Side-chain substitutions in a minibinder for an SRPBCC domain-containing protein

The target was an SRPBCC domain-containing protein from the Bacteroidota/Chlorobiota group.

Target sequence: MTYSIKHLFHIDAPRQNVFNAIATIEGLSNWWTVQTEGSSGLGKHIQFDFGDYKGPKMKVVELVADEKIVWECVASDHGWLGHTFVFSLDENEGKTRVRFSHNGWQEQNDFYSSCCFSWGRYMESLRQYCQTGKGEAYGSEGYR

Starting binder sequence: SLRDELKDDPDARRDLREVARAGRGDDEAASRFLAEALRAYARRVGRDDLLRRLQDDAYIARLLKQYGGSANAFLFAYFMQ

Here is the predicted structure of the unmutated complex.
Amino acid sequence: MTYSIKHLFHIDAPRQNVFNAIATIEGLSNWWTVQTEGSSGLGKHIQFDFGDYKGPKMKVVELVADEKIVWECVASDHGWLGHTFVFSLDENEGKTRVRFSHNGWQEQNDFYSSCCFSWGRYMESLRQYCQTGKGEAYGSEGYR
Amino acid sequence: SLRDELKDDPDARRDLREVARAGRGDDEAASRFLAEALRAYARRVGRDDLLRRLQDDAYIARLLKQYGGSANAFLFAYFMQ
Repeated sequence: MTYSIKHLFHIDAPRQNVFNAIATIEGLSNWWTVQTEGSSGLGKHIQFDFGDYKGPKMKVVELVADEKIVWECVASDHGWLGHTFVFSLDENEGKTRVRFSHNGWQEQNDFYSSCCFSWGRYMESLRQYCQTGKGEAYGSEGYR
Repeated sequence: SLRDELKDDPDARRDLREVARAGRGDDEAASRFLAEALRAYARRVGRDDLLRRLQDDAYIARLLKQYGGSANAFLFAYFMQ
């Protein structure tokens, strides 16, 4: 049995815009980390770094236009190898509803709890980016 | 928490940045370097109680158990905060 980190929230922006914020290198670099490199097409790899810390490498394993993006972590120094990350989008009363999950956790330890909080901050960064054009990516002027 | 203390200390941040770089891909090395950096912090700020605990491998192991036994996970959480 594994555990998941889950976030459910709404973004006041068109679903296509929200999808593009997650499914493109430019989008990701505006809300998660400025140090986002690679290619975001199905089967391609994206490297995320955080200053001098080399972050996870994600393979895009599912990509359904305007509906769903799934990553699998294929390299990590911090225990995310084999974890999956799901962004599911639909429309709810004129807004985009986002269901995020980070799956594959073996324990709900302090690292898990810390990542729950950090993902919450970055989900708000995604929402602000989609709604205002300015995110809070690590390494950006908006980073809090 | 210890991570919260270290966040606001520029010398600790610099040292932990070097630990992350030097321990990349080698969790045992990262663990040793992390322990050394934490001891250096405790000495510098005069936390004798913390310094004594950081000499105990069991204390280091308990700290890292909350990060799956991984110094690199501790560092990732530290830099992400």

All structures and outcomes described here were predicted by computer, and none was confirmed by experiment.

The first trial changed binder phenylalanine 76 to methionine and alanine 77 to tyrosine. The predicted effect on affinity was severely detrimental. In the starting design, Phe76 of helix 6 nestled among the target's Phe50, Tyr53, His78, Trp80 and Phe111, while Ala77 lay against Phe111. The variant could not be placed reliably on the target. Either removing a ring from this aromatic pocket or adding bulk beside it could have been responsible. The starting design remained the current lead.

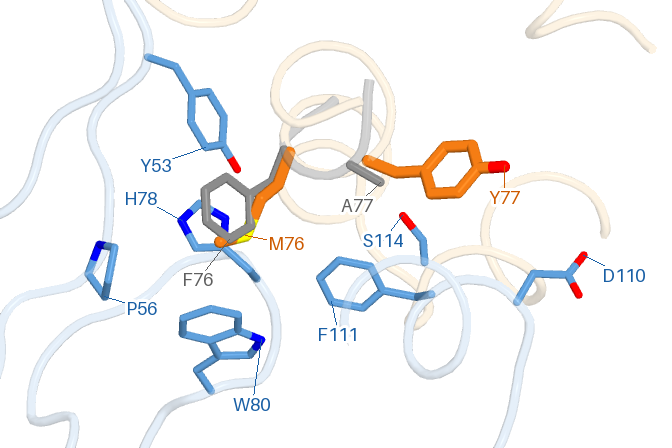
Phenylalanine 76 to methionine and alanine 77 to tyrosine, with old side chains gray, new ones orange, and target residues including Tyr53, Trp80 and Phe111 blue. Only one of the repeated predictions is pictured each time, with dashes for its possible hydrogen bonds; the text goes by what most predictions agree on, which may be fewer bonds.

The second trial changed arginine 14 to lysine and arginine 17 to glutamate, both in helix 2, and modelled binding rose. Position 14 made no lasting contact with the target in either form. Arg17 had formed a salt bridge with target Asp52, whereas Glu17 put a like charge beside it. Binder Arg21 now rested against Asp52, and backbone hydrogen bonds were gained and lost elsewhere. These contacts did not readily explain the improvement, and neither substitution could be credited alone. Both entered the current lead.

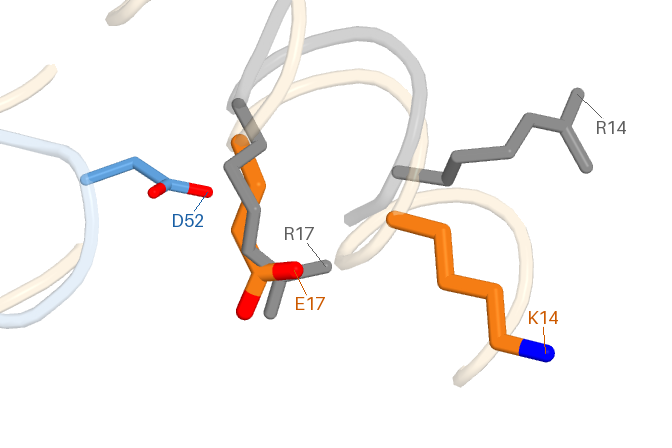
Arginine 17 to glutamate and arginine 14 to lysine, with target Asp52.

The third trial changed asparagine 72 to phenylalanine in helix 6. The variant was predicted to associate less readily than the current lead. Phe72 kept the backbone hydrogen bond to target Tyr53 and the contact with Asp77, and also reached His78. However, binder Arg21 lost its salt bridge to Asp52, and Gly25 its backbone hydrogen bond to Asp77, suggesting that the ring disturbed the neighbouring interface.

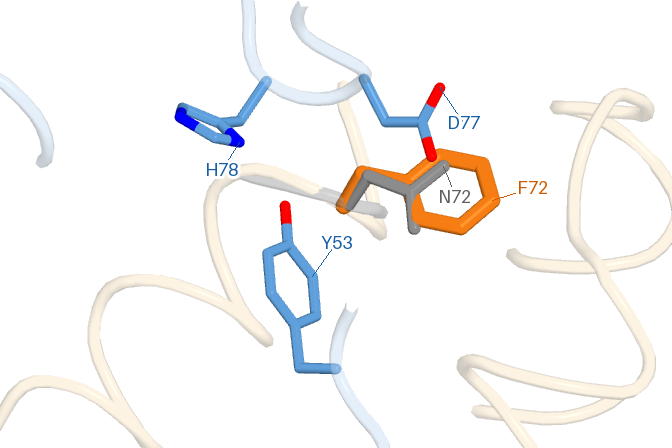
Asparagine 72 to phenylalanine, with target Tyr53, Asp77 and His78.

When the fourth trial changed phenylalanine 76 to arginine, the binder was expected to bind far worse. No dependable bound arrangement emerged. This substitution isolated position 76, and the likely lesson was that a pocket lined with aromatic rings suited another ring much better than a flexible, charged side chain, which is costly to remove from water.

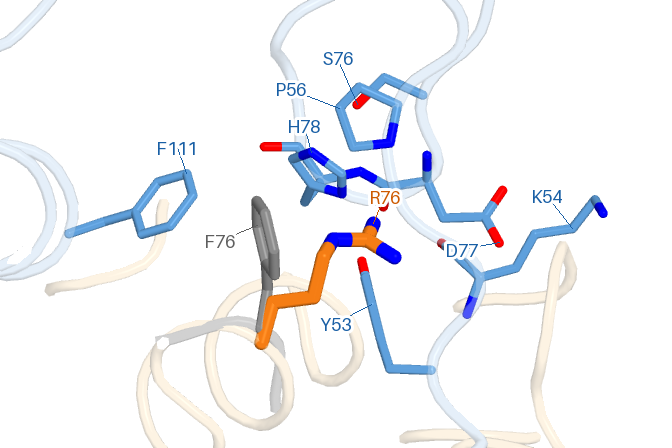
Phenylalanine 76 to arginine, overlaid on the earlier design's pose, with target residues including Tyr53, His78 and Phe111.

The fifth trial changed phenylalanine 79 to valine and methionine 80 to aspartate, at the end of helix 6. The computed effect on affinity was detrimental. Val79 still touched target Tyr53 and added Tyr138, but binder Leu75 lost contact with Tyr53. Asp80 exchanged methionine's contact with target Phe50 for hydrogen bonds to Ser118 and Tyr122. The new polar bonds may not have repaid the lost hydrophobic packing, although the two substitutions could not be judged separately.

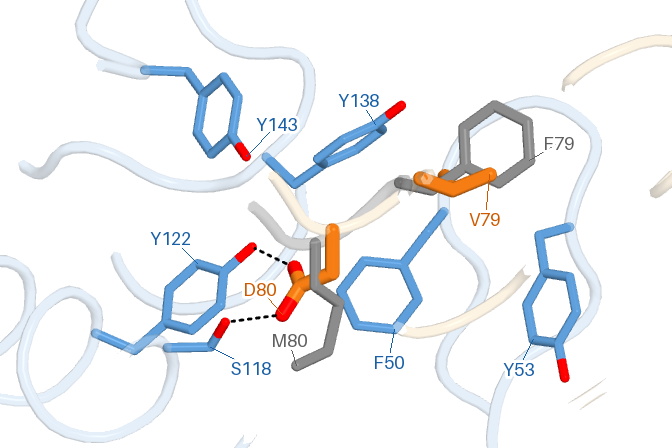
Methionine 80 to aspartate and phenylalanine 79 to valine, with target residues including Phe50, Tyr53, Ser118 and Tyr122.

The sixth trial changed leucine 75 to isoleucine, and binding rose in the model. Both side chains lay against target Tyr53 from helix 6. Binder Gln66 regained hydrogen bonds to target Asn109 and Asp110 that had disappeared in the second trial, while Arg24 lost contact with target Lys54. Isoleucine branches closer to the backbone, so it may have adjusted the fit while keeping the contact hydrophobic. Ile75 joined the current lead.

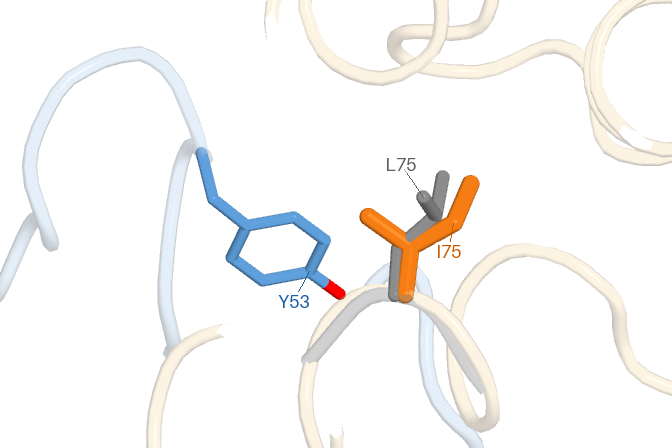
Leucine 75 to isoleucine, with target Tyr53.

The seventh trial changed glutamate 17 to arginine and arginine 24 to glycine. This variant was predicted to associate much less readily than the current lead. Arg17 touched target Asp52 without recovering its original salt bridge. In the loop after helix 2, Gly24 lost arginine's hydrogen bond to the Asp52 backbone, and neighbouring Gly25 lost its bond to target Asp77. A loosened loop was a plausible cause, but the reversal at position 17 may also have contributed.

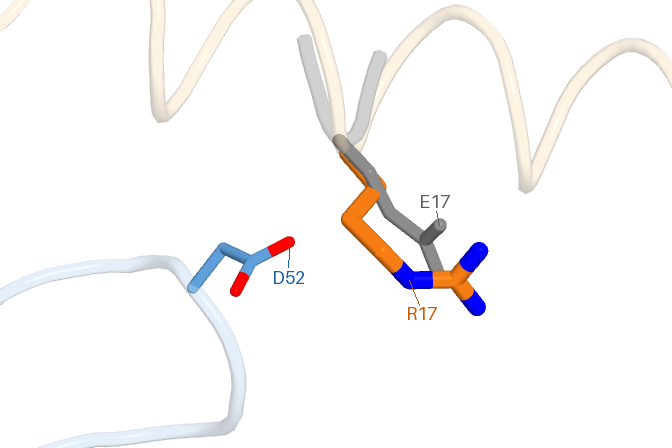
Glutamate 17 to arginine, with target Asp52.

With asparagine 72 changed to glycine and phenylalanine 76 to leucine in the eighth trial, the binder was expected to bind far worse. The modelled complex was too uncertain for contacts to be read. Glycine tends to destabilize helices, and leucine lacks the flat ring that had occupied the aromatic pocket, so either could have mattered.

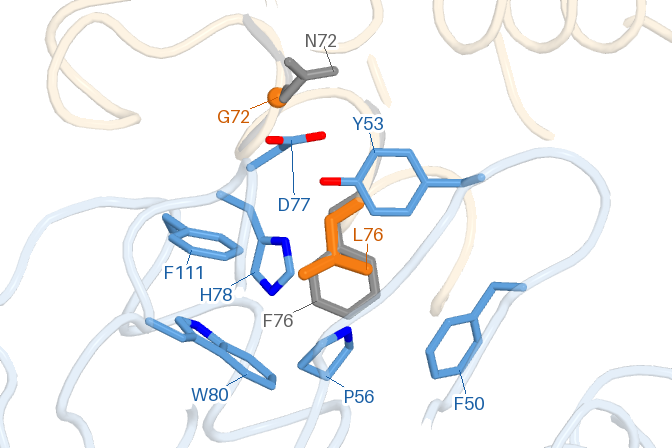
Phenylalanine 76 to leucine and asparagine 72 to glycine, with target residues including Phe50, Tyr53, Asp77 and Trp80.

The ninth trial again changed asparagine 72 to phenylalanine, now alongside Ile75. The predicted effect on affinity was strongly detrimental. Asn72 had sat against target Asp77, but this variant had no reliable placement, leaving no new contacts to explain the loss.

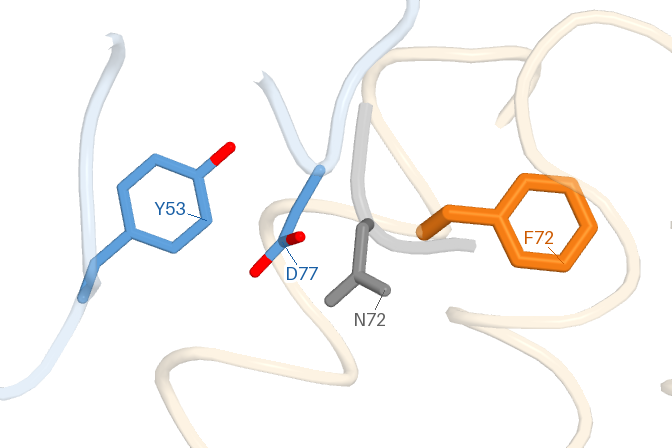
Asparagine 72 to phenylalanine, with target Tyr53 and Asp77.

The tenth trial changed lysine 14 to arginine and arginine 24 to proline, and modelled binding dropped sharply. Position 14 still had no stable partner on the target. Pro24 only grazed target Asp77 and could not donate the hydrogen bond that arginine had made to the Asp52 backbone. Together with the seventh trial, this suggested that Arg24 mattered, although it was never substituted alone.

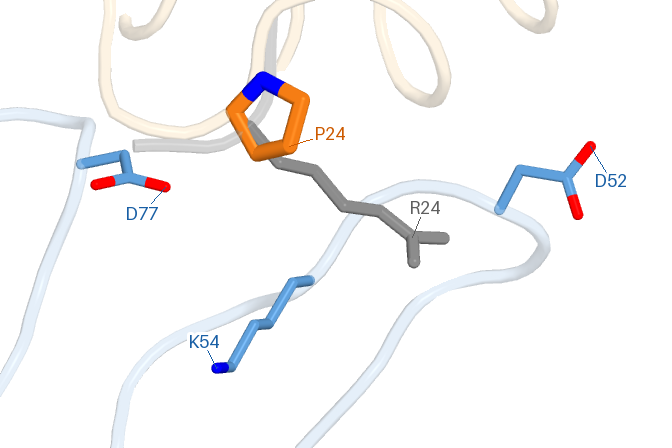
Arginine 24 to proline, with target Asp52, Lys54 and Asp77.

The eleventh trial changed alanine 73 to lysine in helix 6, giving a variant predicted to associate far less readily than the current lead. Lys73 touched target His78 and Phe111 just as alanine had, while binder Gln66 lost a hydrogen bond to the Asp110 backbone. The contacts changed little for so large an effect. A long, charged side chain probably fitted poorly where a methyl group had met these rings.

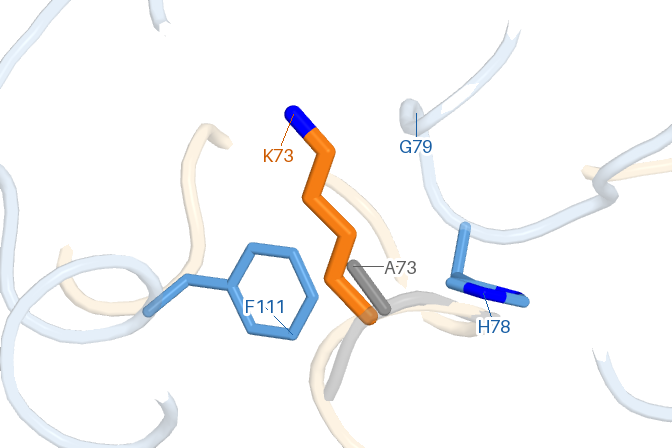
Alanine 73 to lysine, with target His78, Gly79 and Phe111.

When the twelfth trial changed lysine 65 to alanine in helix 5, the binder was expected to bind better. Lys65 had only brushed target Glu107 and Asn109, and Ala65 kept a faint contact with Asn109. Binder Arg24 regained its contact with target Lys54. Alanine may have steadied the helix carrying Gln66 and Tyr67, though the contacts offered no clear explanation. Ala65 was carried into the current lead.

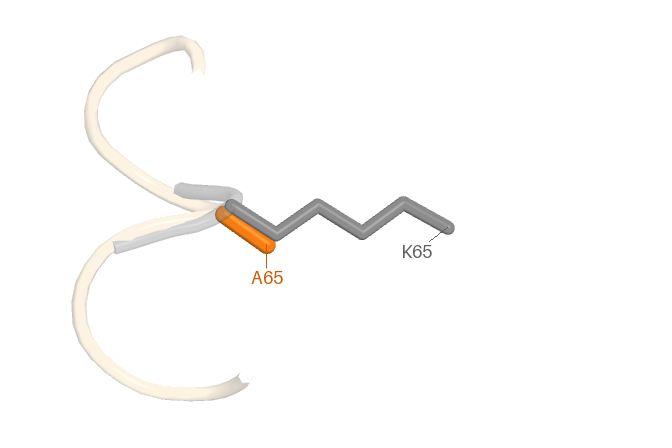
Lysine 65 to alanine, with no target residue near enough to be drawn.

The thirteenth trial changed asparagine 72 to phenylalanine in this new background. The computed effect on affinity was severely detrimental. Phe72 kept the backbone hydrogen bond and lay against target Tyr53 and Asp77. Helix 2, however, lost contacts present in the current lead: Arg13 with target Tyr138, and Glu17 and Ala20 with Asp52. As in the third trial, added local packing came with losses farther away.

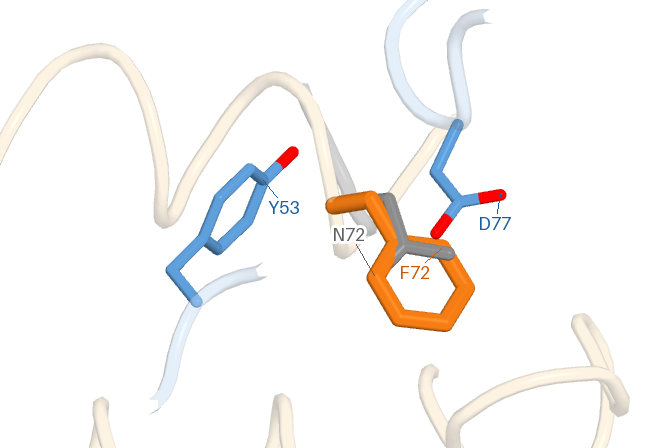
Asparagine 72 to phenylalanine, beside target Tyr53 and Asp77.

The fourteenth trial changed asparagine 72 to histidine, and binding dropped in the model. His72 still touched target Asp77 but lost the backbone hydrogen bond to Tyr53. New contacts from binder Met80 to target Ser118 and Tyr122 apparently did not compensate. Even a polar ring seemed a poor replacement for the amide.

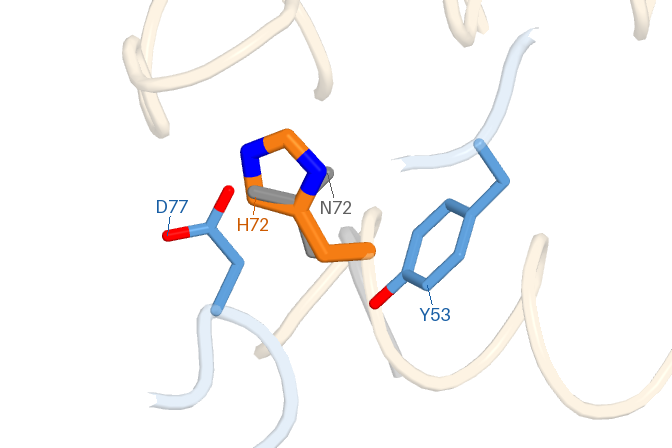
Asparagine 72 to histidine, with target Tyr53 and Asp77.

The fifteenth trial changed phenylalanine 79 to leucine. The variant was predicted to associate less readily than the current lead. Leu79 stayed against target Tyr53 and gained a backbone hydrogen bond to Tyr143, but binder Glu17, Ala20 and Arg21 no longer packed against Asp52. The larger aromatic side chain may have helped seat helices 2 and 6 together, a reading also consistent with the valine variant.

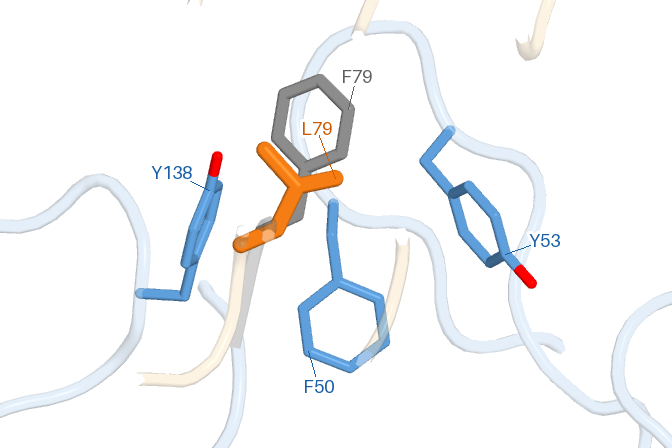
Phenylalanine 79 to leucine, with target Phe50, Tyr53 and Tyr138.

With asparagine 72 changed to alanine in the sixteenth trial, the binder was expected to bind far worse. Ala72 preserved the contacts with target Tyr53 and Asp77, and only the contact of binder Ala20 with Asp52 disappeared, which hardly explained so large a loss. Since smaller and larger replacements all fared poorly, the site probably favored asparagine's particular combination of size and polarity.

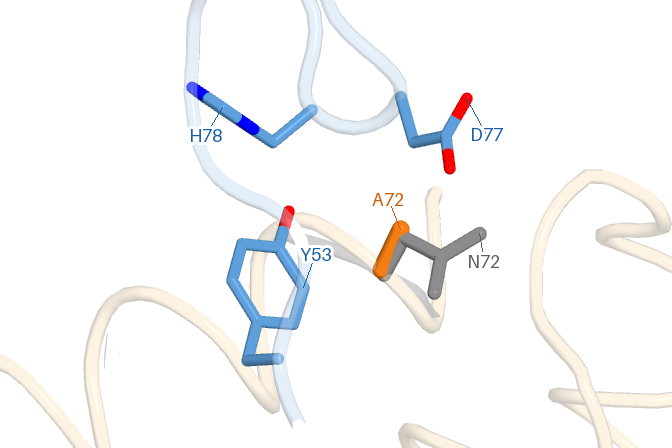
Asparagine 72 to alanine, with target Tyr53, Asp77 and His78.

The best design overall came from the twelfth trial and was predicted to bind far better than the starting binder. It combined arginine 14 to lysine, arginine 17 to glutamate, lysine 65 to alanine and leucine 75 to isoleucine.

Final binder sequence: SLRDELKDDPDARKDLEEVARAGRGDDEAASRFLAEALRAYARRVGRDDLLRRLQDDAYIARLLAQYGGSANAFIFAYFMQ

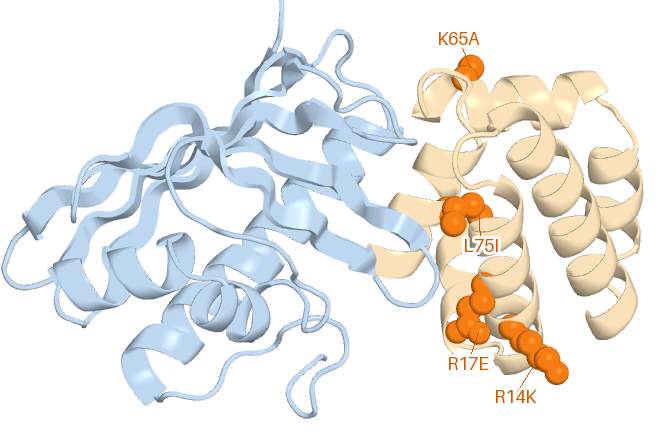
The whole final complex, with the target pale blue, the binder pale orange, and side chains that differ from the start as orange spheres.

Against this target, the predictions favored a binder whose helix 6 presented a closely fitted hydrophobic face. That meant an aromatic Phe76 in the pocket, small alanines at 73 and 77 against target Phe111, Ile75 and Phe79 against Tyr53, and Met80 against Phe50, although positions 77 and 80 were changed only in pairs. Polar contacts bordered this face: binder Asn72 beside target Asp77, Arg21 and Arg24 engaging Asp52, and Gln66 bonding to the target stretch from Asn109 to Phe111. The predictions disfavored charge at 73 or 76, a smaller aliphatic side chain at 79, every tested replacement of Asn72, and both variants lacking Arg24. They favored keeping these central residues while refining hydrophobic shape at 75 and adjusting side chains at the edge of the interface.